Researcher: The target is the NIF system FeS cluster assembly NifU N-terminal domain-containing protein from Candidatus Pacearchaeota.

Target sequence: MTHLDLYKEHILDLYKHPHNFGEIENATHKAEAYNSLCGDQIEVSIINEDDKIKDIKFQGYGCAISIAAASMLTDKIKDMPIEKVKRLAKDDVIKMLNIPISPPRLKCALHSLDAIKKALDK

Starting minibinder sequence: SAKEEFIKILDESGLSEEEKRIFLTNFEVALERGVFPFRGKKIKYNRIKDLAELFGVELSSEEFEKVFIKMMKILLRQ

Folding the sequences together gives this model.
């Protein structure tokens, strides 16, 4: 019953019950990020309204860290100004997980951020 | 159901309770969200090892392989 154990259980819960999972049919921005090494793929759909993230969903395949990070990040950026989302640091996203992330898992943790920034560059 | 079949396999296995939890979690996610990418040469199913790393769970090498094969047989029938 450590704080680390609670953070790991939260990640497991988000893996099992992801937030904002799905697709937005009439999204204003869409992109996917693909990990060719393992075949993992994440797609994001965004509604930009009044220069803010009005709605966002993601779907695809990923490890528990990538799905949990996507859930937390999509919750975090709802209603956020687009320009602020574009300036999010990689470290800000990794810190949301509240566990140590090994170097091989950094790509998992940042997968959704990459897809979101890619979608907003269009 | 496929979940009941797999739970019975886990109950009959020599896996630890922590290992059983990891297997069941990945089974349920795979059942709900569909198939893994399996085009190309090999299907790599490393989600179990990812969760084991996250929770610091040591995986039995022999029992892991037996249960993994049975899990994949069930998932591929879906």
């Amino acid at each position: 019953m450590t704080h680390l154990d609670l953070y790991k259980e939260h990640i497991l819960d988000l893996y099992k019950h992801p937030h904002n999972f799905g697709e937005i049919e009439n999204a204003t921005h869409k992109a996917e990020a693909y990990n060719s090494l393992c075949g993992d793929q994440i797609e994001v759909s965004i509604i930009n309204e009044d220069d803010k993230i009005k709605d966002i969903k993601f779907q695809g395949y990923g490890c528990a860290i990538s799905i949990a990070a996507a859930s937390m990040l999509t919750d975090k950026i709802k209603d956020m100004p687009i320009e602020k989302v574009k300036r999010l640091a990689k470290d800000d996203v990794i810190k949301m997980l509240n566990i140590p992330i090994s170097p091989p898992r950094l790509k998992c943790a940042l997968h959704s951020l990459d897809a979101i920034k890619k979608a907003l560059d269009k | 159901s496929a979940k009941e079949e797999f739970i019975k396999i886990l109950d009959e296995s020599g896996l630890s309770e922590e290992e059983k939890r990891i297997f069941l979690t990945n089974f349920e996610v795979a059942l709900e969200r569909g198939v893994f990418p399996f085009r190309g040469k090999k299907i790599k199913y490393n989600r179990i090892k990812d969760l084991a790393e996250l929770f610091g769970v040591e995986l039995s090498s022999e029992e892991f392989e037996k249960v993994f094969i049975k899990m994949m047989k069930i998932l591929l029938r879906q």

Modeller: Every structure and binding outcome here is predicted rather than measured.

Researcher: For tighter binding, is it worth synthesizing a binder with R to F at position 47, F to Y at 55 and M to F at 72?

Modeller: No, it is predicted to bind far worse. In binder helix 3, R47 forms a salt bridge with target D40 and a hydrogen bond to the G62 backbone, whereas F47 only packs. Binder Y55 gains a hydrogen bond to target K8's backbone but loses E9. Position 72, in helix 4, makes no lasting contact either way. No single mutation can be blamed.

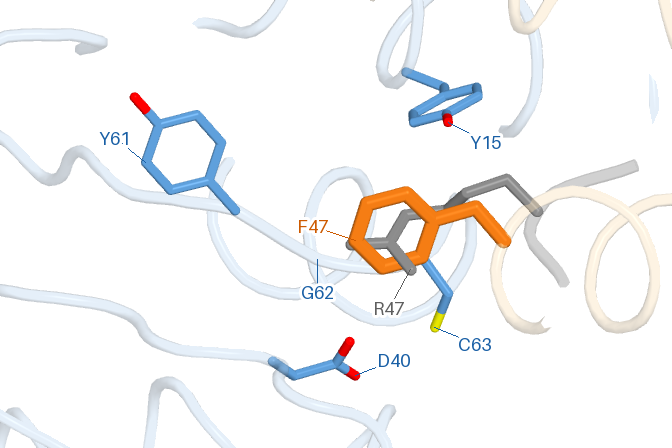
R to F at position 47, with the old side chain gray, the new one orange and target residues, including D40, Y61 and G62, blue. The close-ups each come from a single predicted structure, whose polar contacts are dashed; the discussion ignores those that don't recur across predictions.

Researcher: Would ordering R to W at position 33, V to R at 35 and P to L at 37 give me a better binder?

Modeller: No, a worse one is predicted. In binder helix 2, W33 still rests against target P18 and F21, but its hydrogen bond moves from the backbone of Y15 to that of K16. In the binder's loop, position 35 loses a faint touch on target Y61, which L37 now contacts. The pose also shifts, obscuring the cause.

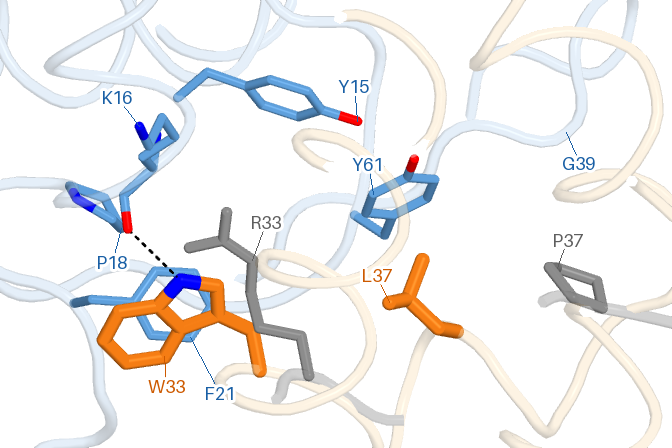
R to W at position 33 and P to L at 37, with target Y15, K16, P18, F21 and Y61.

Researcher: Does R to E at position 33 leave affinity intact?

Modeller: No, predicted affinity drops sharply, and no reliable pose emerges. Binder R33 donates a hydrogen bond to target Y15's backbone and lies against P18 and F21. Glutamate is shorter and cannot donate that bond, which may explain the loss.

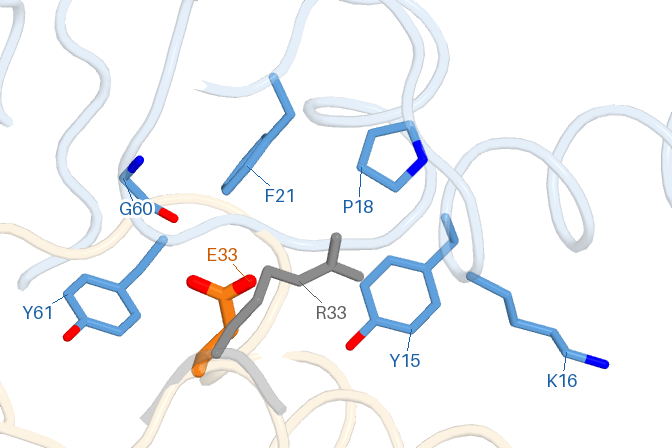
R to E at position 33, laid onto the baseline pose, with target Y15, P18 and F21.

Researcher: Estimate whether E to V at position 53 with F to Q at 55 improves, impairs or maintains binding.

Modeller: It is expected to impair binding severely. Binder E53 loses its salt bridge to target R105. Where binder F55 covers target K8, E9 and L12, the polar Q55 merely grazes L12. Either loss from helix 3 could matter.

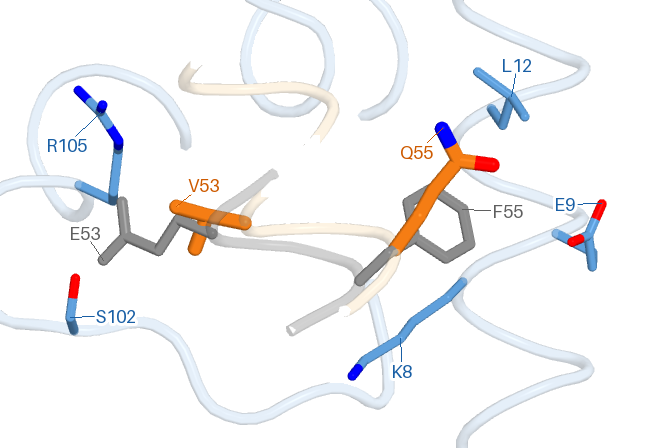
F to Q at position 55 and E to V at 53, with target K8, E9, L12 and R105.

Researcher: Do R to M at position 47 and L to W at 54 make a better or a worse binder?

Modeller: A much worse one, as modelled. Binder M47 gives up arginine's polar bonds to target D40 and G62. Binder W54 reaches beyond target K8 to Y7, I11 and I65, but the pose moves, so the added contacts need not mean a better fit.

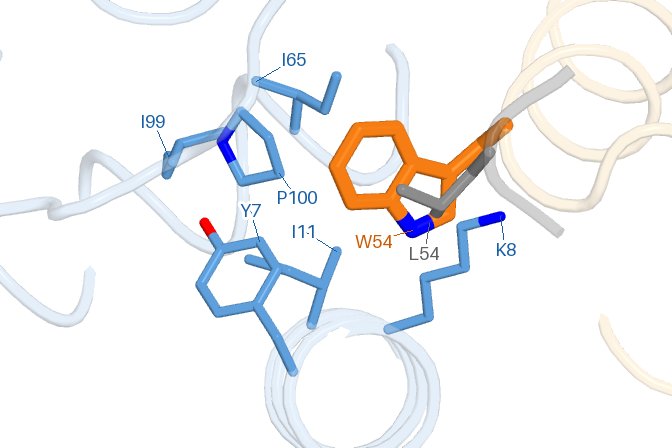
L to W at position 54, with target Y7, K8, I11 and I65.

Researcher: Is the candidate with L to S at position 54 worth synthesizing?

Modeller: No, predicted binding is far weaker, with no dependable placement. Binder L54 lies against target K8 and hydrogen-bonds to it through its own backbone. Serine has the same backbone, so the likely cost is leucine's nonpolar bulk or its preference for helices.

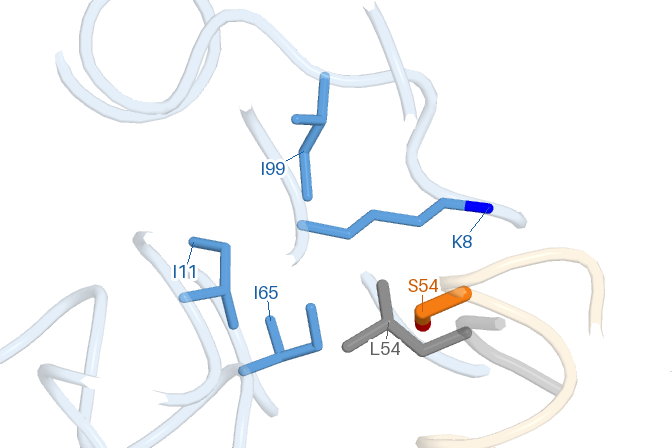
L to S at position 54, with target K8, I11, I65 and I99.

Researcher: Would N to I at position 26, L to W at 51 and L to Q at 54 give me a better binder?

Modeller: No, a far worse one is predicted, and its pose is uncertain. In the baseline, binder N26 hydrogen-bonds to target Y15 from helix 2, and binder L51 touches the same tyrosine. Both change along with L54, so the effects cannot be separated.

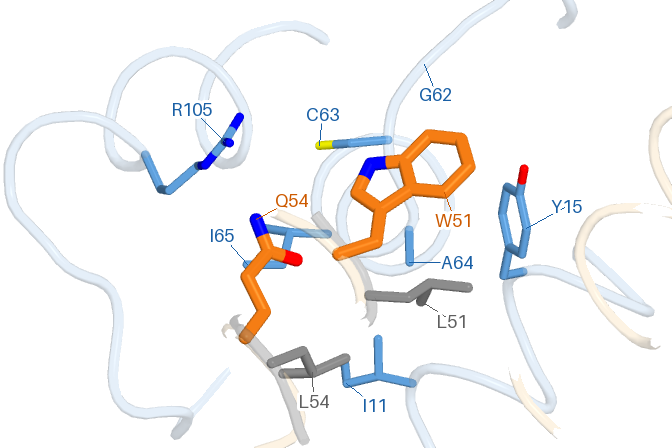
L to W at position 51 and L to Q at 54, with target I11, Y15 and I65.

Researcher: Does affinity survive R to L at position 21?

Modeller: No, computed affinity falls steeply. Binder R21, in helix 2, forms a salt bridge with target E9, which uncharged leucine cannot replace. Binder F55 also loses E9, suggesting that this edge of the interface loosens.

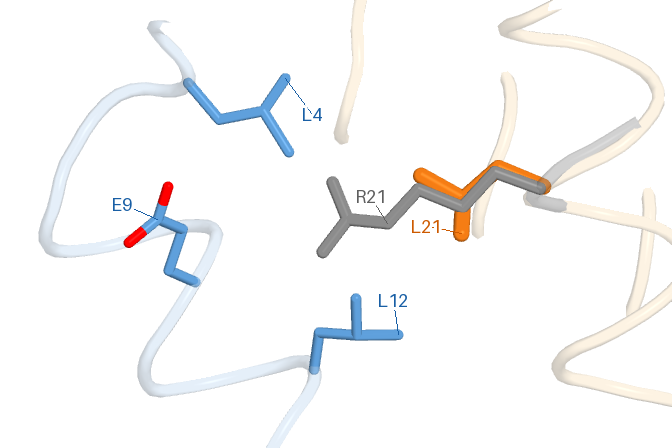
R to L at position 21, with target L4, E9 and L12.

Researcher: Estimate how R to A at position 47 with D to N at 50 affects binding.

Modeller: Predicted binding is about the same, so the baseline stays. The binder loses salt bridges from positions 47, 50 and 21 to target D40, R105 and E9, respectively. New contacts may compensate: binder N50 hydrogen-bonds to target R105, binder N46 bonds to target C38's backbone, and binder I43 meets target Y61.

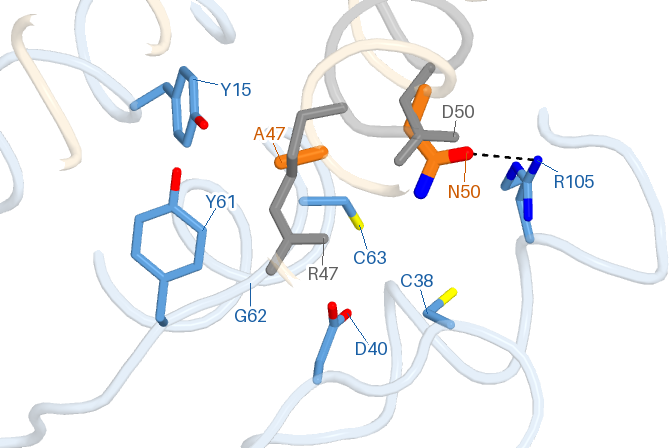
R to A at position 47 and D to N at 50, with target D40, Y61, C63 and R105.

Researcher: Is the binder better or worse with N to P at position 26, K to I at 44 and R to F at 47?

Modeller: Far worse in the prediction, with no trustworthy pose. Proline removes the side chain that bonds to target Y15 and may distort binder helix 2, while phenylalanine cannot pair with target D40. Binder K44 has no stable contact to lose.

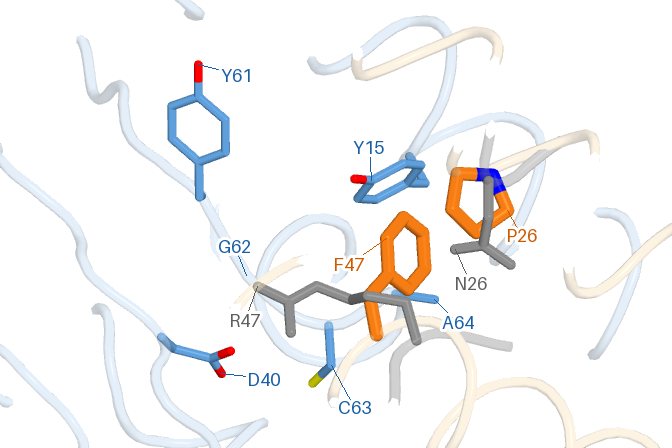
R to F at position 47 and N to P at 26, with target Y15, D40 and Y61.

Researcher: Is N to T at position 26 with R to A at 47 worth making for tighter binding?

Modeller: Probably not; modelled binding looks unchanged. Binder T26 loses the hydrogen bond to target Y15, and A47 gives up arginine's polar bonds. Binder N46 again bonds to target C38's backbone, possibly offsetting this.

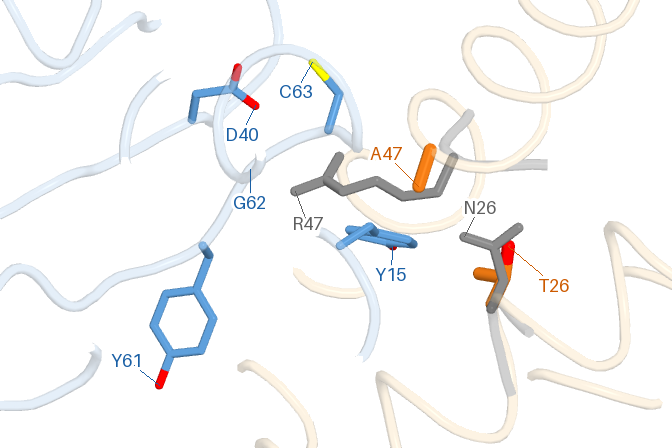
R to A at position 47 and N to T at 26, with target Y15, D40 and G62.

Researcher: Would ordering R to A at position 47 alone give me a better binder?

Modeller: Yes, a better binder is predicted, and it becomes the baseline. Alanine loses the salt bridge to target D40 and only brushes the surface, but binder N26, R39 and I43 gain packing against target Y15, Y34 and Y61, respectively. A small residue may let its neighbours settle. This also suggests that the earlier N50 and T26 each cancel alanine's benefit.

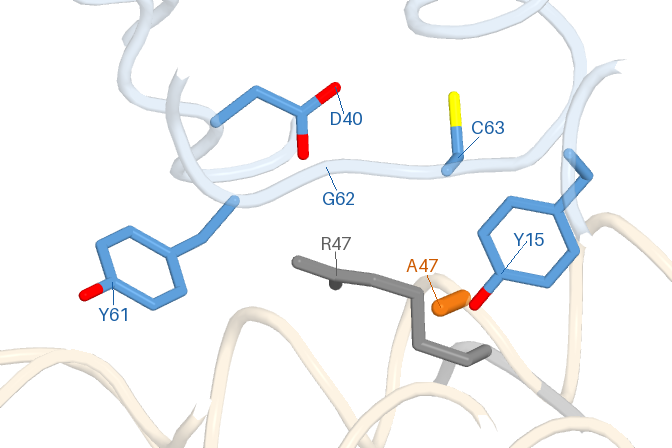
R to A at position 47, with target Y15, D40, Y61, G62 and C63.

Researcher: Do E to N at position 32 and I to L at 43 leave this baseline's affinity intact?

Modeller: No, predicted affinity drops greatly. Binder position 32 loses a light touch on target K16. In helix 3, L43 keeps target Y61 but loses G39, and binder K44 loses a hydrogen bond to target Y15. Branching at 43 may matter, though it is not tested alone.

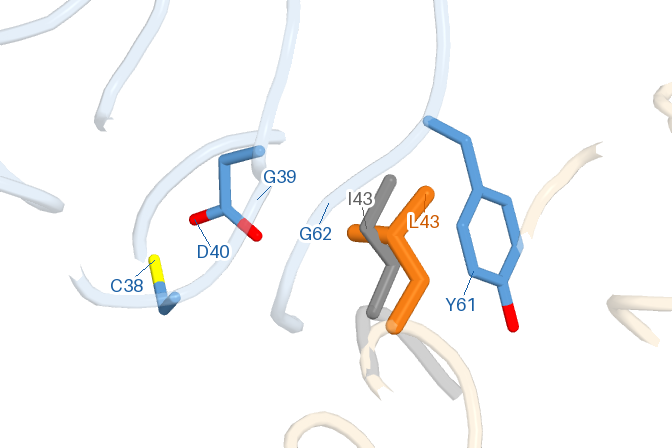
I to L at position 43, with target G39, D40 and Y61.

Researcher: Estimate the effect of A to V at position 47 with D to F at 50.

Modeller: Binding is expected to suffer badly. Binder F50 still touches target C63 and R105 but cannot form the salt bridge. The larger V47 meets target Y61 and G62, while binder N26, F36 and I43 each lose some packing. Crowding and lost polarity are both plausible causes.

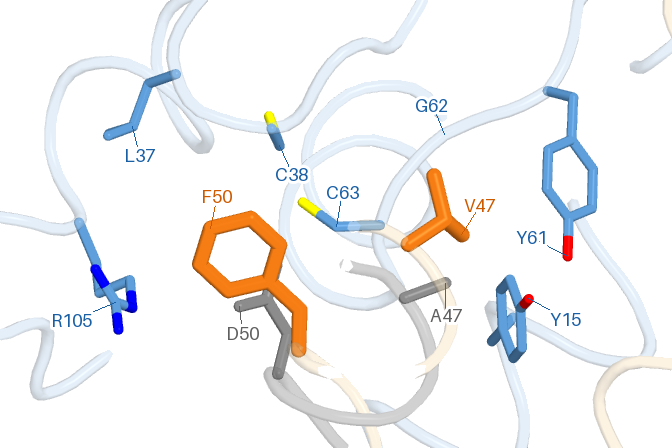
D to F at position 50 and A to V at 47, with target Y61, G62, C63 and R105.

Researcher: Do V to R at position 35, F to K at 36 and D to H at 50 make the binder better or worse?

Modeller: Better, by prediction, and this is the new baseline. Binder H50 stays against target C63 and R105, replacing the salt bridge with a hydrogen bond. Loop positions 35 and 36 let go of target Y61, while binder V29, A30 and R33 now meet it. That exchange may help, but no mutation earns the credit alone.

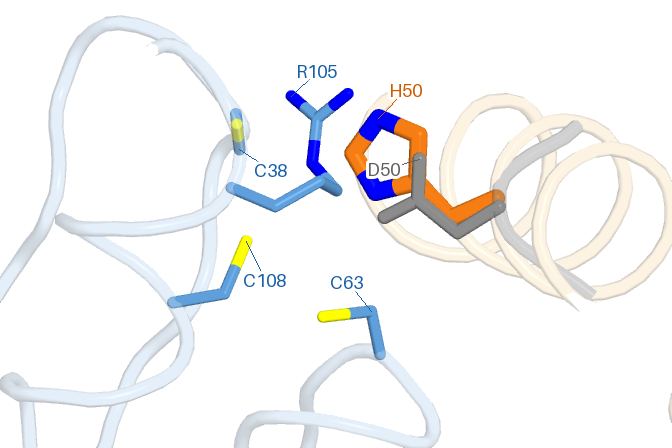
D to H at position 50, with target C38, C63, R105 and C108.

Researcher: Is a candidate with N to L at position 46 and L to E at 54 worth synthesizing?

Modeller: No, it is predicted to bind worse. Binder L46 cannot keep asparagine's hydrogen bond to target C38's backbone. Binder E54 leaves target K8 and I11 and hydrogen-bonds to Y7 and S102. Those bonds may not repay the cost of removing water from a charged group.

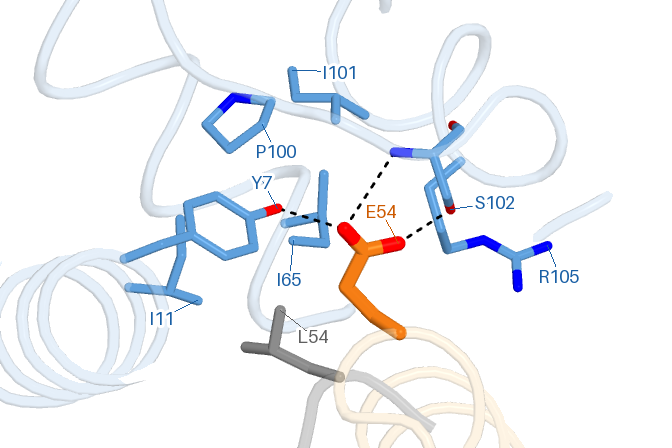
L to E at position 54, with target Y7, I11, S102 and R105.

Researcher: Would ordering R to A at position 39 with I to V at 43 improve on the baseline?

Modeller: Yes, predicted binding improves, and both mutations carry forward. In the binder's loop, R39 has no persistent contact in the baseline, whereas A39 sits against target Y61. Binder V43 keeps target G39, D40 and Y61, though not G62. Unlike leucine, valine shares isoleucine's branching near the backbone, which may suit this surface, but either mutation could supply the gain.

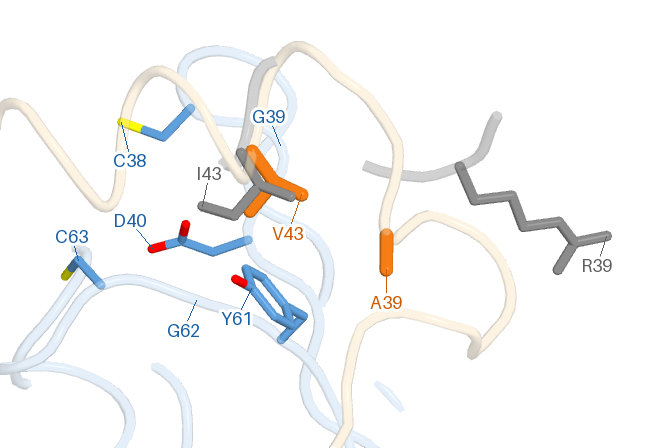
I to V at position 43 and R to A at 39, with target G39, D40 and Y61.

Researcher: Does V to F at position 29 leave affinity intact?

Modeller: No, modelled affinity falls a long way. In binder helix 2, F29 keeps target Y15 and Y61 and adds I67, but binder R33 loses its hydrogen bond to target Y15's backbone. The ring may be too bulky to let that bond form.

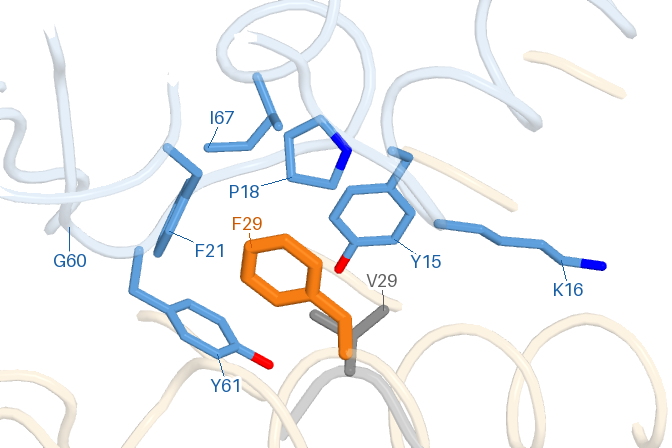
V to F at position 29, with target Y15, Y61 and I67.

Researcher: Estimate what N to L at position 26, K to H at 42 and V to Y at 43 do to binding.

Modeller: They are predicted to impair it heavily. Binder L26 loses the hydrogen bond to target Y15, and H42 loses lysine's bonds to the backbone of target S36 and L37. Binder Y43 gains a bond to target G62's backbone, yet binder V29, A30 and K44 all leave target Y61, perhaps displaced by the larger ring.

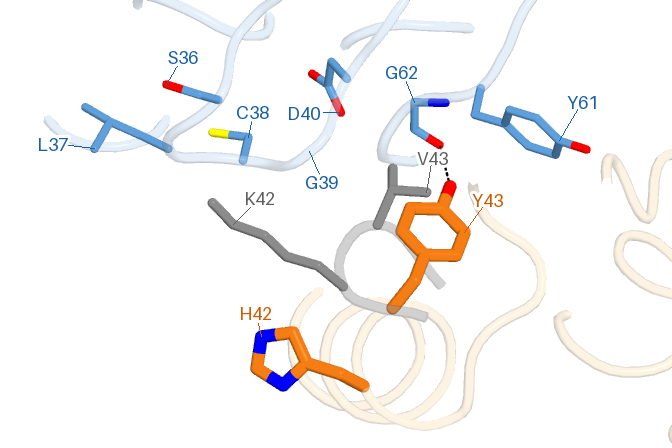
V to Y at position 43 and K to H at 42, with target S36, L37, Y61 and G62.

Researcher: Which design is best overall?

Modeller: The one carrying R35, K36, A39, V43, A47 and H50. It is predicted to bind far better than the start, with a confidently modelled interface.

Its sequence: SAKEEFIKILDESGLSEEEKRIFLTNFEVALERGRKPFAGKKVKYNAIKHLAELFGVELSSEEFEKVFIKMMKILLRQ

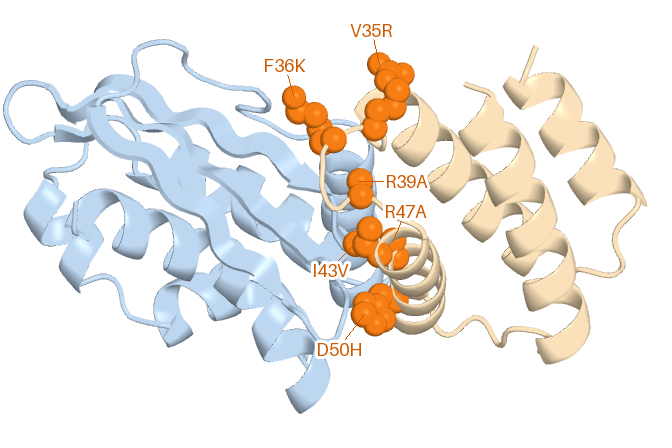
The final complex, with the target pale blue, the binder pale orange and side chains that differ from the start as orange spheres.

Researcher: What does this target want from a binder?

Modeller: The predictions favor close packing around target Y15 and Y61, supported by hydrogen bonds. Binder N26 and R33 bond to target Y15, and binder T25, V29 and L51 lie against it. Compact binder residues V29, A30, A39 and V43 gather at target Y61, and at binder position 47 alanine does better than arginine.

Along helix 3, they favor donors at binder K42 and N46 for the backbone of the target's S36 to C38 loop, and polar H50 and acidic E53 for target R105. Nonpolar binder L54 and F55 cover the target helix from K8 to L12. Several of these preferences rest on combined mutations and are less certain.

The clearest things to avoid in the binder are glutamate at 33, serine at 54 and a bulky ring at 29. Leucine at 21 is also disfavored in the starting design, although R21's salt bridge is not among the final contacts. Larger side chains that add contacts at the expense of existing hydrogen bonds generally fare poorly in these predictions.